The surface this binder covered was a patch of strands edged by loops and short helices, mixing aromatic and methionine side chains with charged groups and exposed backbone. It belongs to a glyoxalase/bleomycin resistance protein/dioxygenase from the Terrabacteria group, and the sequence may be just one domain of that protein.

Target: MTDSPAPGLHLQPMVHVQQMEPAVAFYEALGATVLHGSRDGDFVMLRIGDSQLGLLAHPPNPEQNEGTVELNFDTADDLAAVQTRLAAAGVTIVAPANDTGFGQQLQVATPDGLLVKINRLEPDRYR

Starting binder, a nanobody: QVKLEESGGGLVQAGGSLRLSCAASGRTSSLNRMGWFRQTPGKERELVAAINLGTDSTHYADSVKGRFTISRDNAKSTVYLQMNSLKPEDTAVYYCAARTSPYSRPYWGPGTQVTVSS

Modelled complex:
Amino acid sequence: MTDSPAPGLHLQPMVHVQQMEPAVAFYEALGATVLHGSRDGDFVMLRIGDSQLGLLAHPPNPEQNEGTVELNFDTADDLAAVQTRLAAAGVTIVAPANDTGFGQQLQVATPDGLLVKINRLEPDRYR
Amino acid sequence: QVKLEESGGGLVQAGGSLRLSCAASGRTSSLNRMGWFRQTPGKERELVAAINLGTDSTHYADSVKGRFTISRDNAKSTVYLQMNSLKPEDTAVYYCAARTSPYSRPYWGPGTQVTVSS
Repeated sequence: MTDSPAPGLHLQPMVHVQQMEPAVAFYEALGATVLHGSRDGDFVMLRIGDSQLGLLAHPPNPEQNEGTVELNFDTADDLAAVQTRLAAAGVTIVAPANDTGFGQQLQVATPDGLLVKINRLEPDRYR
Repeated sequence: QVKLEESGGGLVQAGGSLRLSCAASGRTSSLNRMGWFRQTPGKERELVAAINLGTDSTHYADSVKGRFTISRDNAKSTVYLQMNSLKPEDTAVYYCAARTSPYSRPYWGPGTQVTVSS
């Protein structure tokens, strides 16, 4: 049981694409709408139904074990606190939380070695 | 697709001032945030200042608040770091960074040396 009034992590998959415009058009044909980001930029967040899907117009980095589809979570929670809780639960920490004003991400791994990223919500992402 | 180039570094006496510039070129229209980091040998790169390009909100490390000011040129994707009241502990390589979202990999410049003599 947490002391926080809000739920912790919200699933937000990211997909690496070669070209943003054709990728956005594909997901729009599936019924997605653009929440924010630019069709000629490196990032777009889409909504499909009640879910979000992010697009990243750069290749995955294999040196960091990034796949083409990456499981990400958003949270408003303090990432250092999330890291402490997950480590106590036996979760493998791949990269510790960096909770500055520029880079706010915690990386963990599943028991099968799949990389999972947990991102601190940016205040302006919902505008 | 974005290239960053810093300028303005150099040698300065303690108590002096320098102004760093970072020009972004390429596909800059979607940039969300730019900022400055610094690194001394053997230490991790640390954030110095950042600016949100949509809102102009700024963020500063505690060690530089009141002395450094980040700003931007509204007509160009150029950010500046005005560094006043410089101290020897400000000596570092200063890197410009930019990103299109909190989820994307940042773009980094090659860095510019700032050396503050006592």

Nothing here was measured in a lab: the structures and binding effects are all computational predictions. Numbering runs sequentially along each chain, without an antibody scheme. Each candidate was made from the best design so far, its parent, and compared with it.

## Candidate 1: S29P

The starting nanobody had no reliable placement on the target, so its CDR1 residue S29 had no assignable contacts. The S29P mutation left predicted affinity about the same. Proline restricts the backbone, but the placement stayed uncertain, and the parent was kept.

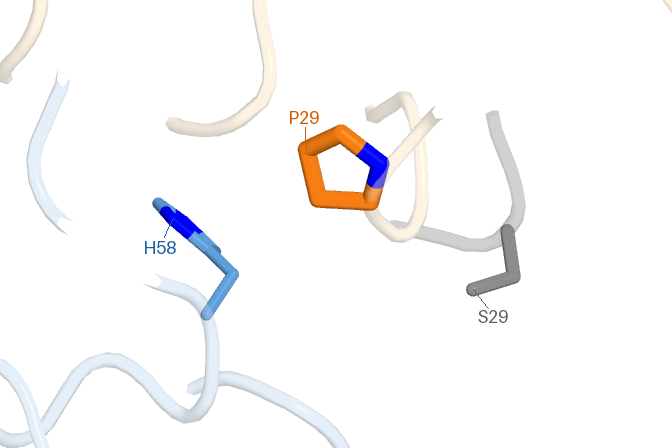
S29P near target H58, with the old binder overlaid on the new pose (old side chain gray, new one orange, target residues blue). These views use one predicted model apiece and draw its polar contacts as dashes; some don't hold up in repeat predictions, and the text doesn't count them.

## Candidate 2: S29I

The same unplaced serine became a branched, hydrophobic isoleucine. I'd call S29I a predicted winner, and it became the parent. I29 made no consistent contact with the target, so the contacts don't explain the gain.

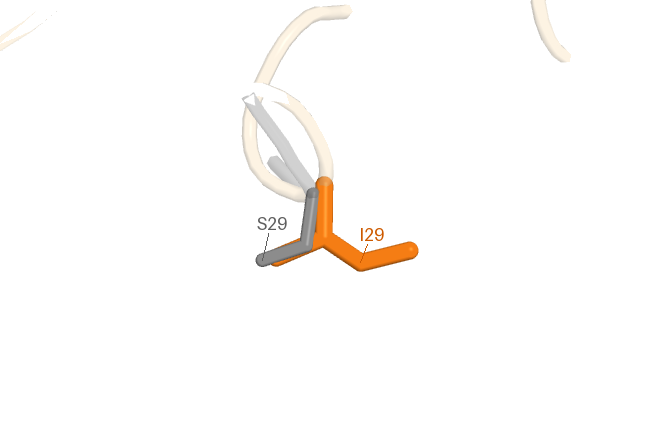
S29I, with the old binder overlaid on the new pose and no target residue near enough to draw.

## Candidate 3: G54R and P106I

In the binder, G54 of CDR2 had no lasting contact, and P106 of CDR3 only grazed target Q64. For the pair, the computed verdict was favorable, and both were carried forward.

The pose shifted. I106 settled against target F102, as did binder A50, while R54 still lacked a regular partner. Binder R27 met target D40, and binder T100 hydrogen-bonded to target D42, as older contacts with target Q64, K117 and L121 fell away. Isoleucine plausibly suits an aromatic neighbor, but neither mutation can take the credit alone.

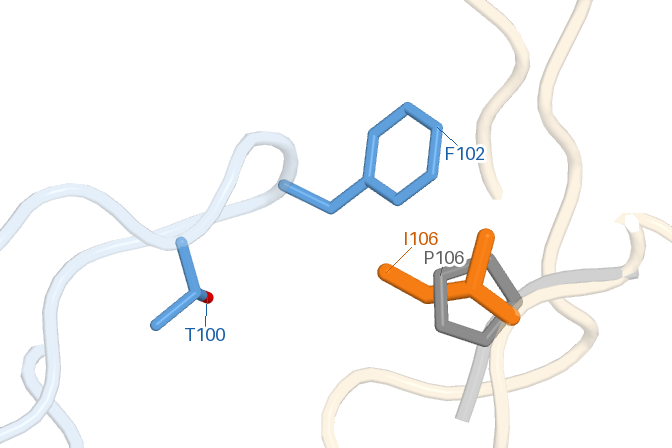
P106I with target T100 and F102, the old binder overlaid on the new pose.

## Candidate 4: G35W

Binder G35, at the end of CDR1, lightly brushed target F102. With tryptophan swapped in, the nanobody ended up a far weaker binder in the prediction. No dependable pose remained, perhaps because the large ring had no room where glycine had been.

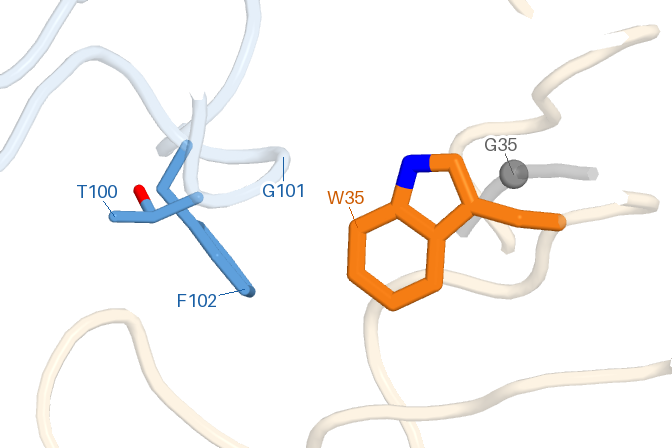
G35W with target T100, G101 and F102.

## Candidate 5: S101Y and Y103H

In CDR3, S101 rested on target F43. Its near neighbor Y103 lay against target Q12, M14, F43, M45, L56 and D74, hydrogen-bonding to D74. Together, S101Y and Y103H were predicted to hinder binding severely. The binder could no longer be placed with confidence. Crowding at 101 or the smaller, more polar ring at 103 could be responsible.

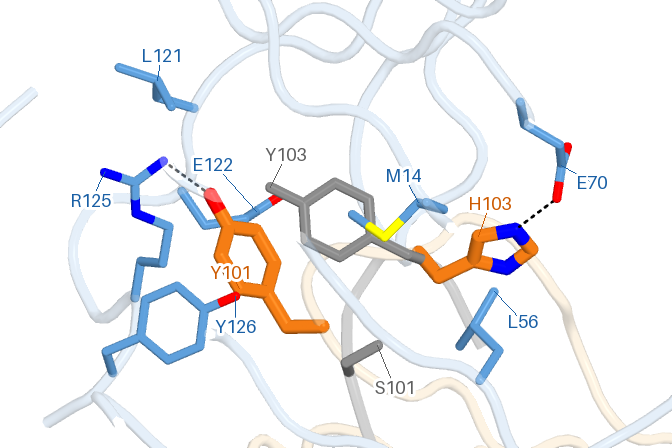
S101Y and Y103H, with target residues including M14, L56, R125 and Y126.

## Candidate 6: Y103T

Here binder Y103, with its broad contact across the strands and its bond to target D74, was replaced on its own. The Y103T mutation compromised predicted affinity. In a different pose, T103 touched target M14 and used its backbone to bond with target Q105 and K117. Threonine keeps a hydroxyl but probably lacks the reach and surface to stand in for tyrosine.

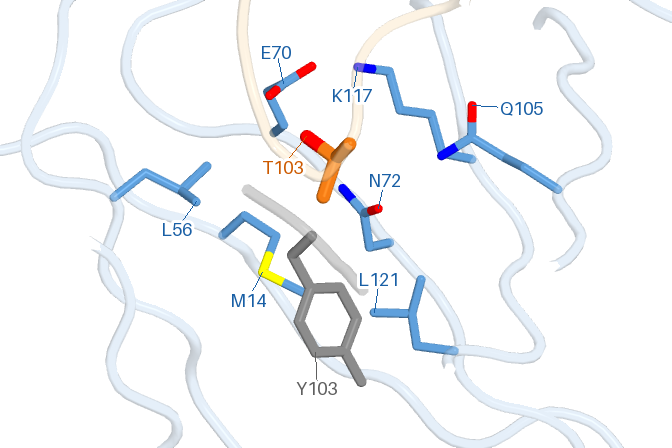
Y103T, with target residues including M14, N72, Q105 and K117.

## Candidate 7: R105K

Binder R105, in CDR3, leaned on target H58 and hydrogen-bonded to it through its own backbone. I'd call R105K neutral in the prediction, so the parent stayed. Lysine still lay against H58, though without the hydrogen bond, suggesting that either long, basic side chain could serve.

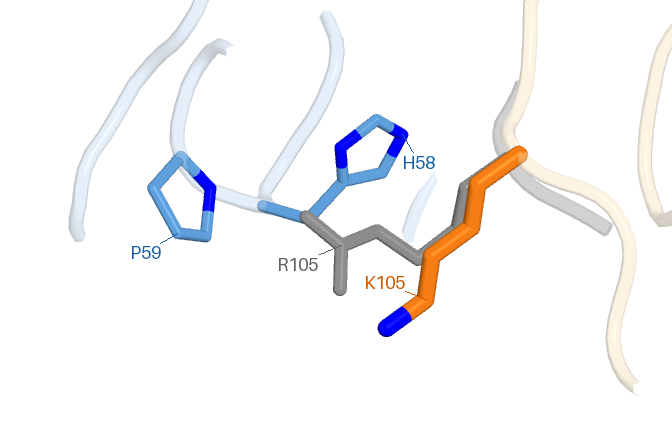
R105K with target H58 and P59.

## Candidate 8: T100I

Binder T100, also in CDR3, both touched and hydrogen-bonded to target D42. For T100I, the modelled verdict was unfavorable. Isoleucine contacted target D42 and F43, but the hydrogen bond vanished, along with the contacts of binder R27 with target D40 and binder Y103 with target L56. A greasy side chain was probably a poor partner for the carboxylate.

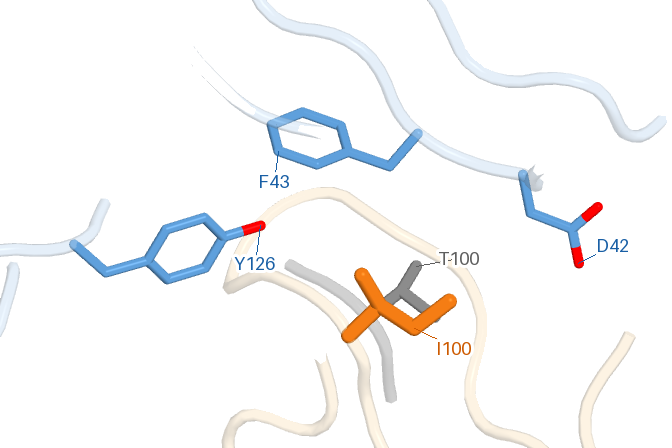
T100I with target D42, F43 and Y126.

## Candidate 9: Y103A and S104K

This candidate changed binder Y103, the partner of target D74 and the surrounding strands, and S104, which skimmed target D42, F43, L56 and H58. With both swapped, the design was expected to bind far more weakly and had no trustworthy pose. Losing the ring seems a likely cause, though the long lysine may have contributed.

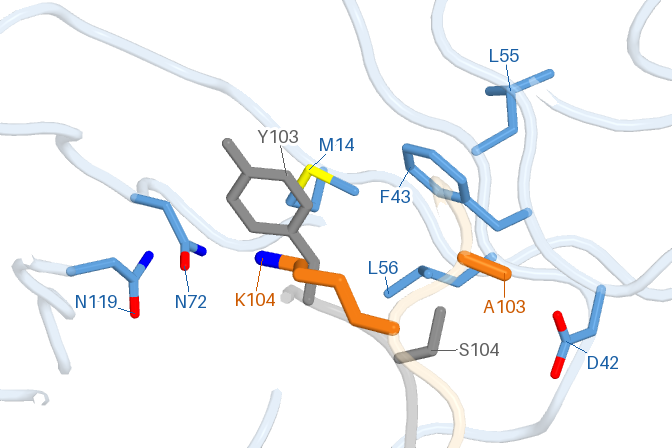
Y103A and S104K overlaid on the earlier design's pose, with target residues including M14, D42, F43 and L56.

## Candidate 10: Y103W

Binder Y103, lying on target M14, F43 and M45 and bonded to D74, became tryptophan. This was predicted to hinder binding badly, and the placement became uncertain. Aromatic character evidently wasn't enough: the indole is bulkier and has no matching hydroxyl.

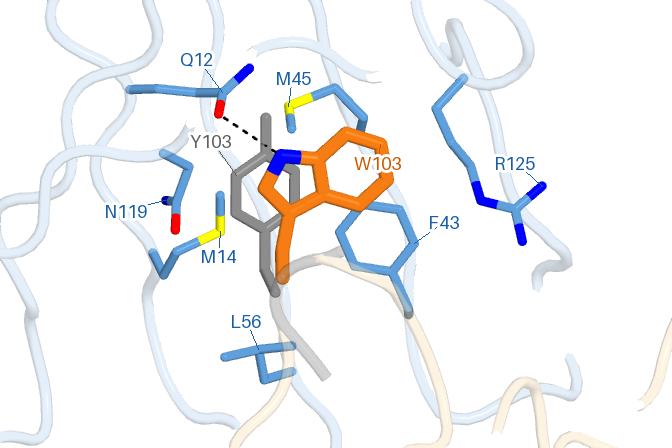
Y103W, with target residues including Q12, M14, F43 and M45.

## Candidate 11: T100S

Binder T100, pressed against target D42 and bonded to it, lost a methyl group. The T100S mutation greatly boosted predicted affinity and was carried forward.

Serine kept the hydrogen bond without pressing on D42. In CDR1, R27 gained bonds to the backbone of target R39 and G41, and I29 now reached target D40. Taken with T100I, this suggests that a hydroxyl with minimal bulk let the binder sit closer to this loop.

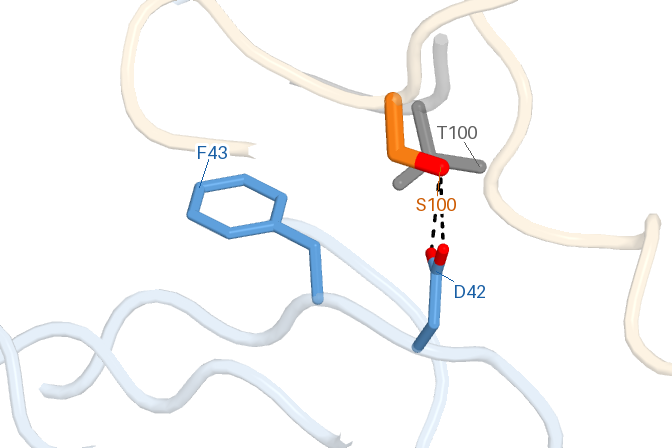
T100S with target D42 and F43.

## Candidate 12: S30G

Binder S30, in CDR1, touched target G41 and F43 and hydrogen-bonded to the F43 backbone. I'd call S30G neutral for computed binding, and the parent was retained. Glycine only grazed target S38, and binder R27 lost its bonds to the backbone of target R39 and D40. The contacts don't explain why this cost so little.

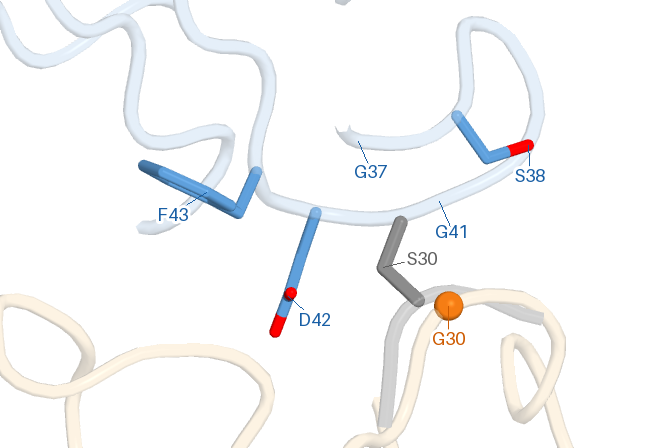
S30G, with target residues including S38, G41 and F43.

## Candidate 13: N32L

Binder N32, another CDR1 residue, bonded to the backbone of target R125 and lay against Y126. For N32L, the predicted verdict was favorable, making it the new parent. Leucine kept the Y126 contact and gave up the hydrogen bond, while binder S30 slipped off target G41. A nonpolar side chain may simply suit that aromatic ring better than an amide.

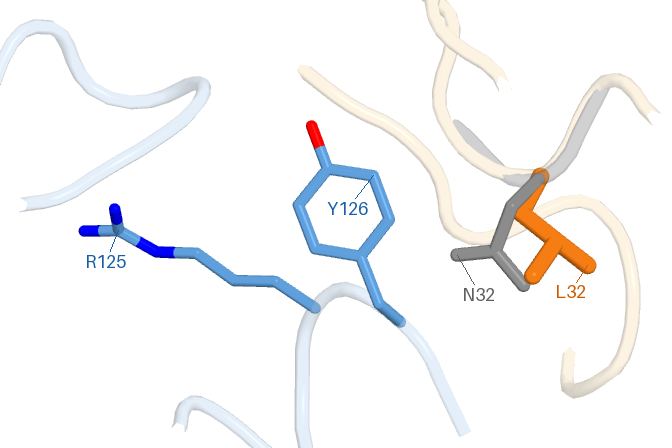
N32L with target R125 and Y126.

## Candidate 14: A97I

Binder A97, at the base of CDR3, sat against target F102. Swapping in isoleucine gave a far weaker predicted binder.

I97 had no stable target contact. New contacts appeared, including binder L32 with target F102 and binder H59 with target R125, but binder R27 and S30 lost bonds to the backbone of target R39, G41 and F43. The extra bulk may have disturbed the seating of F102 and pulled CDR1 out of register.

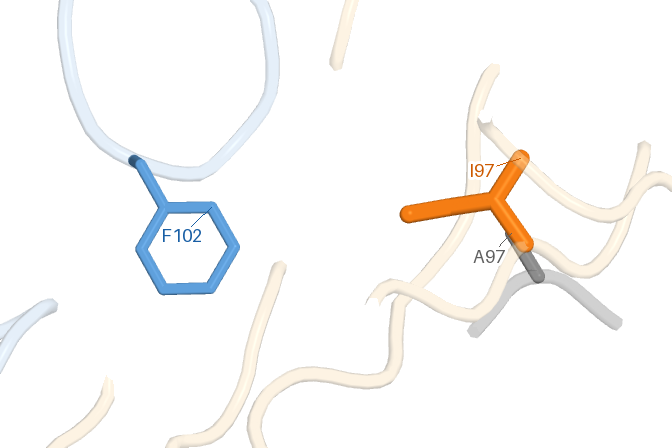
A97I with target F102.

## Candidate 15: Y103F

In this parent, binder Y103 contacted target Q12, M14, F43, M45, N72, D74 and N119, still hydrogen-bonding to D74. Removing just its hydroxyl was predicted to hinder binding sharply.

Phenylalanine kept most of the packing but lost N72 and D74. Binder R27 also let go of target R39 and D40, although binder S30 gained a bond to the target D42 backbone. The bond to D74 probably helped hold the whole interface in position.

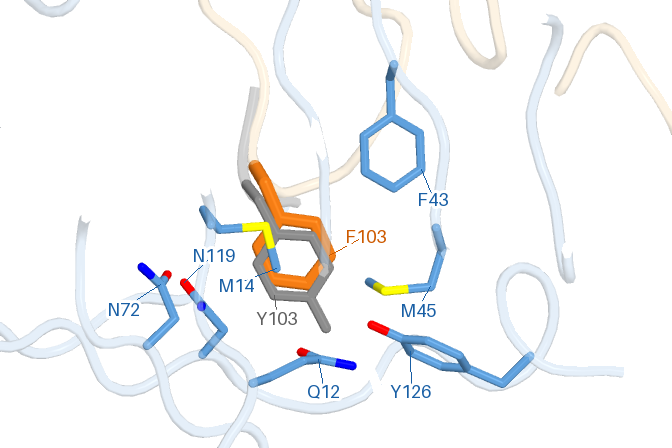
Y103F, with target residues including M14, F43, M45 and N72.

## What this target wants

The best design was candidate 13, carrying S29I, N32L, G54R, T100S and P106I. It had a confidently modelled interface and was predicted to bind far better than the start.

Final binder: QVKLEESGGGLVQAGGSLRLSCAASGRTISLLRMGWFRQTPGKERELVAAINLRTDSTHYADSVKGRFTISRDNAKSTVYLQMNSLKPEDTAVYYCAARSSPYSRIYWGPGTQVTVSS

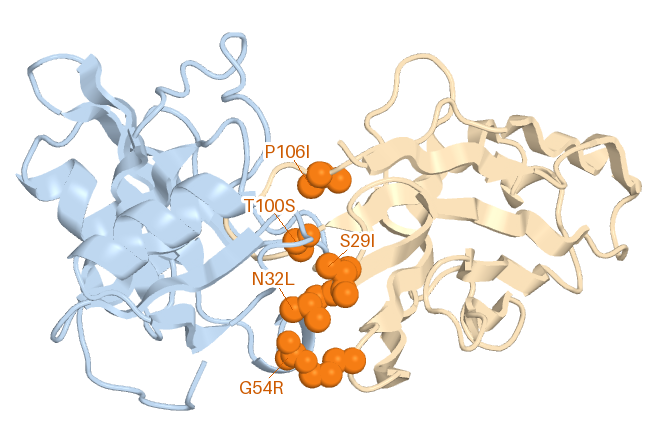
The final complex, with the target pale blue, the binder pale orange and side chains that differ from the start as orange spheres.

Above all, the predictions favored tyrosine at binder position 103, with its ring on target M14, F43 and M45 and its hydroxyl available to D74. Every candidate that replaced it did worse. They also favored a small hydroxyl at binder 100, facing target D42, and leucine over asparagine at binder 32, against target Y126.

Target F102 was enclosed by binder residues including F37, L47, A97 and I106. The predictions favored keeping binder 35 and 97 small beside it.

Around the rim, binder R27 formed a salt bridge with target E21 and bonded to the backbone of target R39 to G41, with binder I29 alongside on D40. Binder N52 and R54 held the backbone of the target's C-terminal end, though none of R27, N52 and R54 was tested alone. Binder positions 30 and 105 tolerated the substitutions tried.

The changes the predictions argued against were replacing binder Y103, putting a hydrophobic side chain against target D42, and crowding the space around target F102.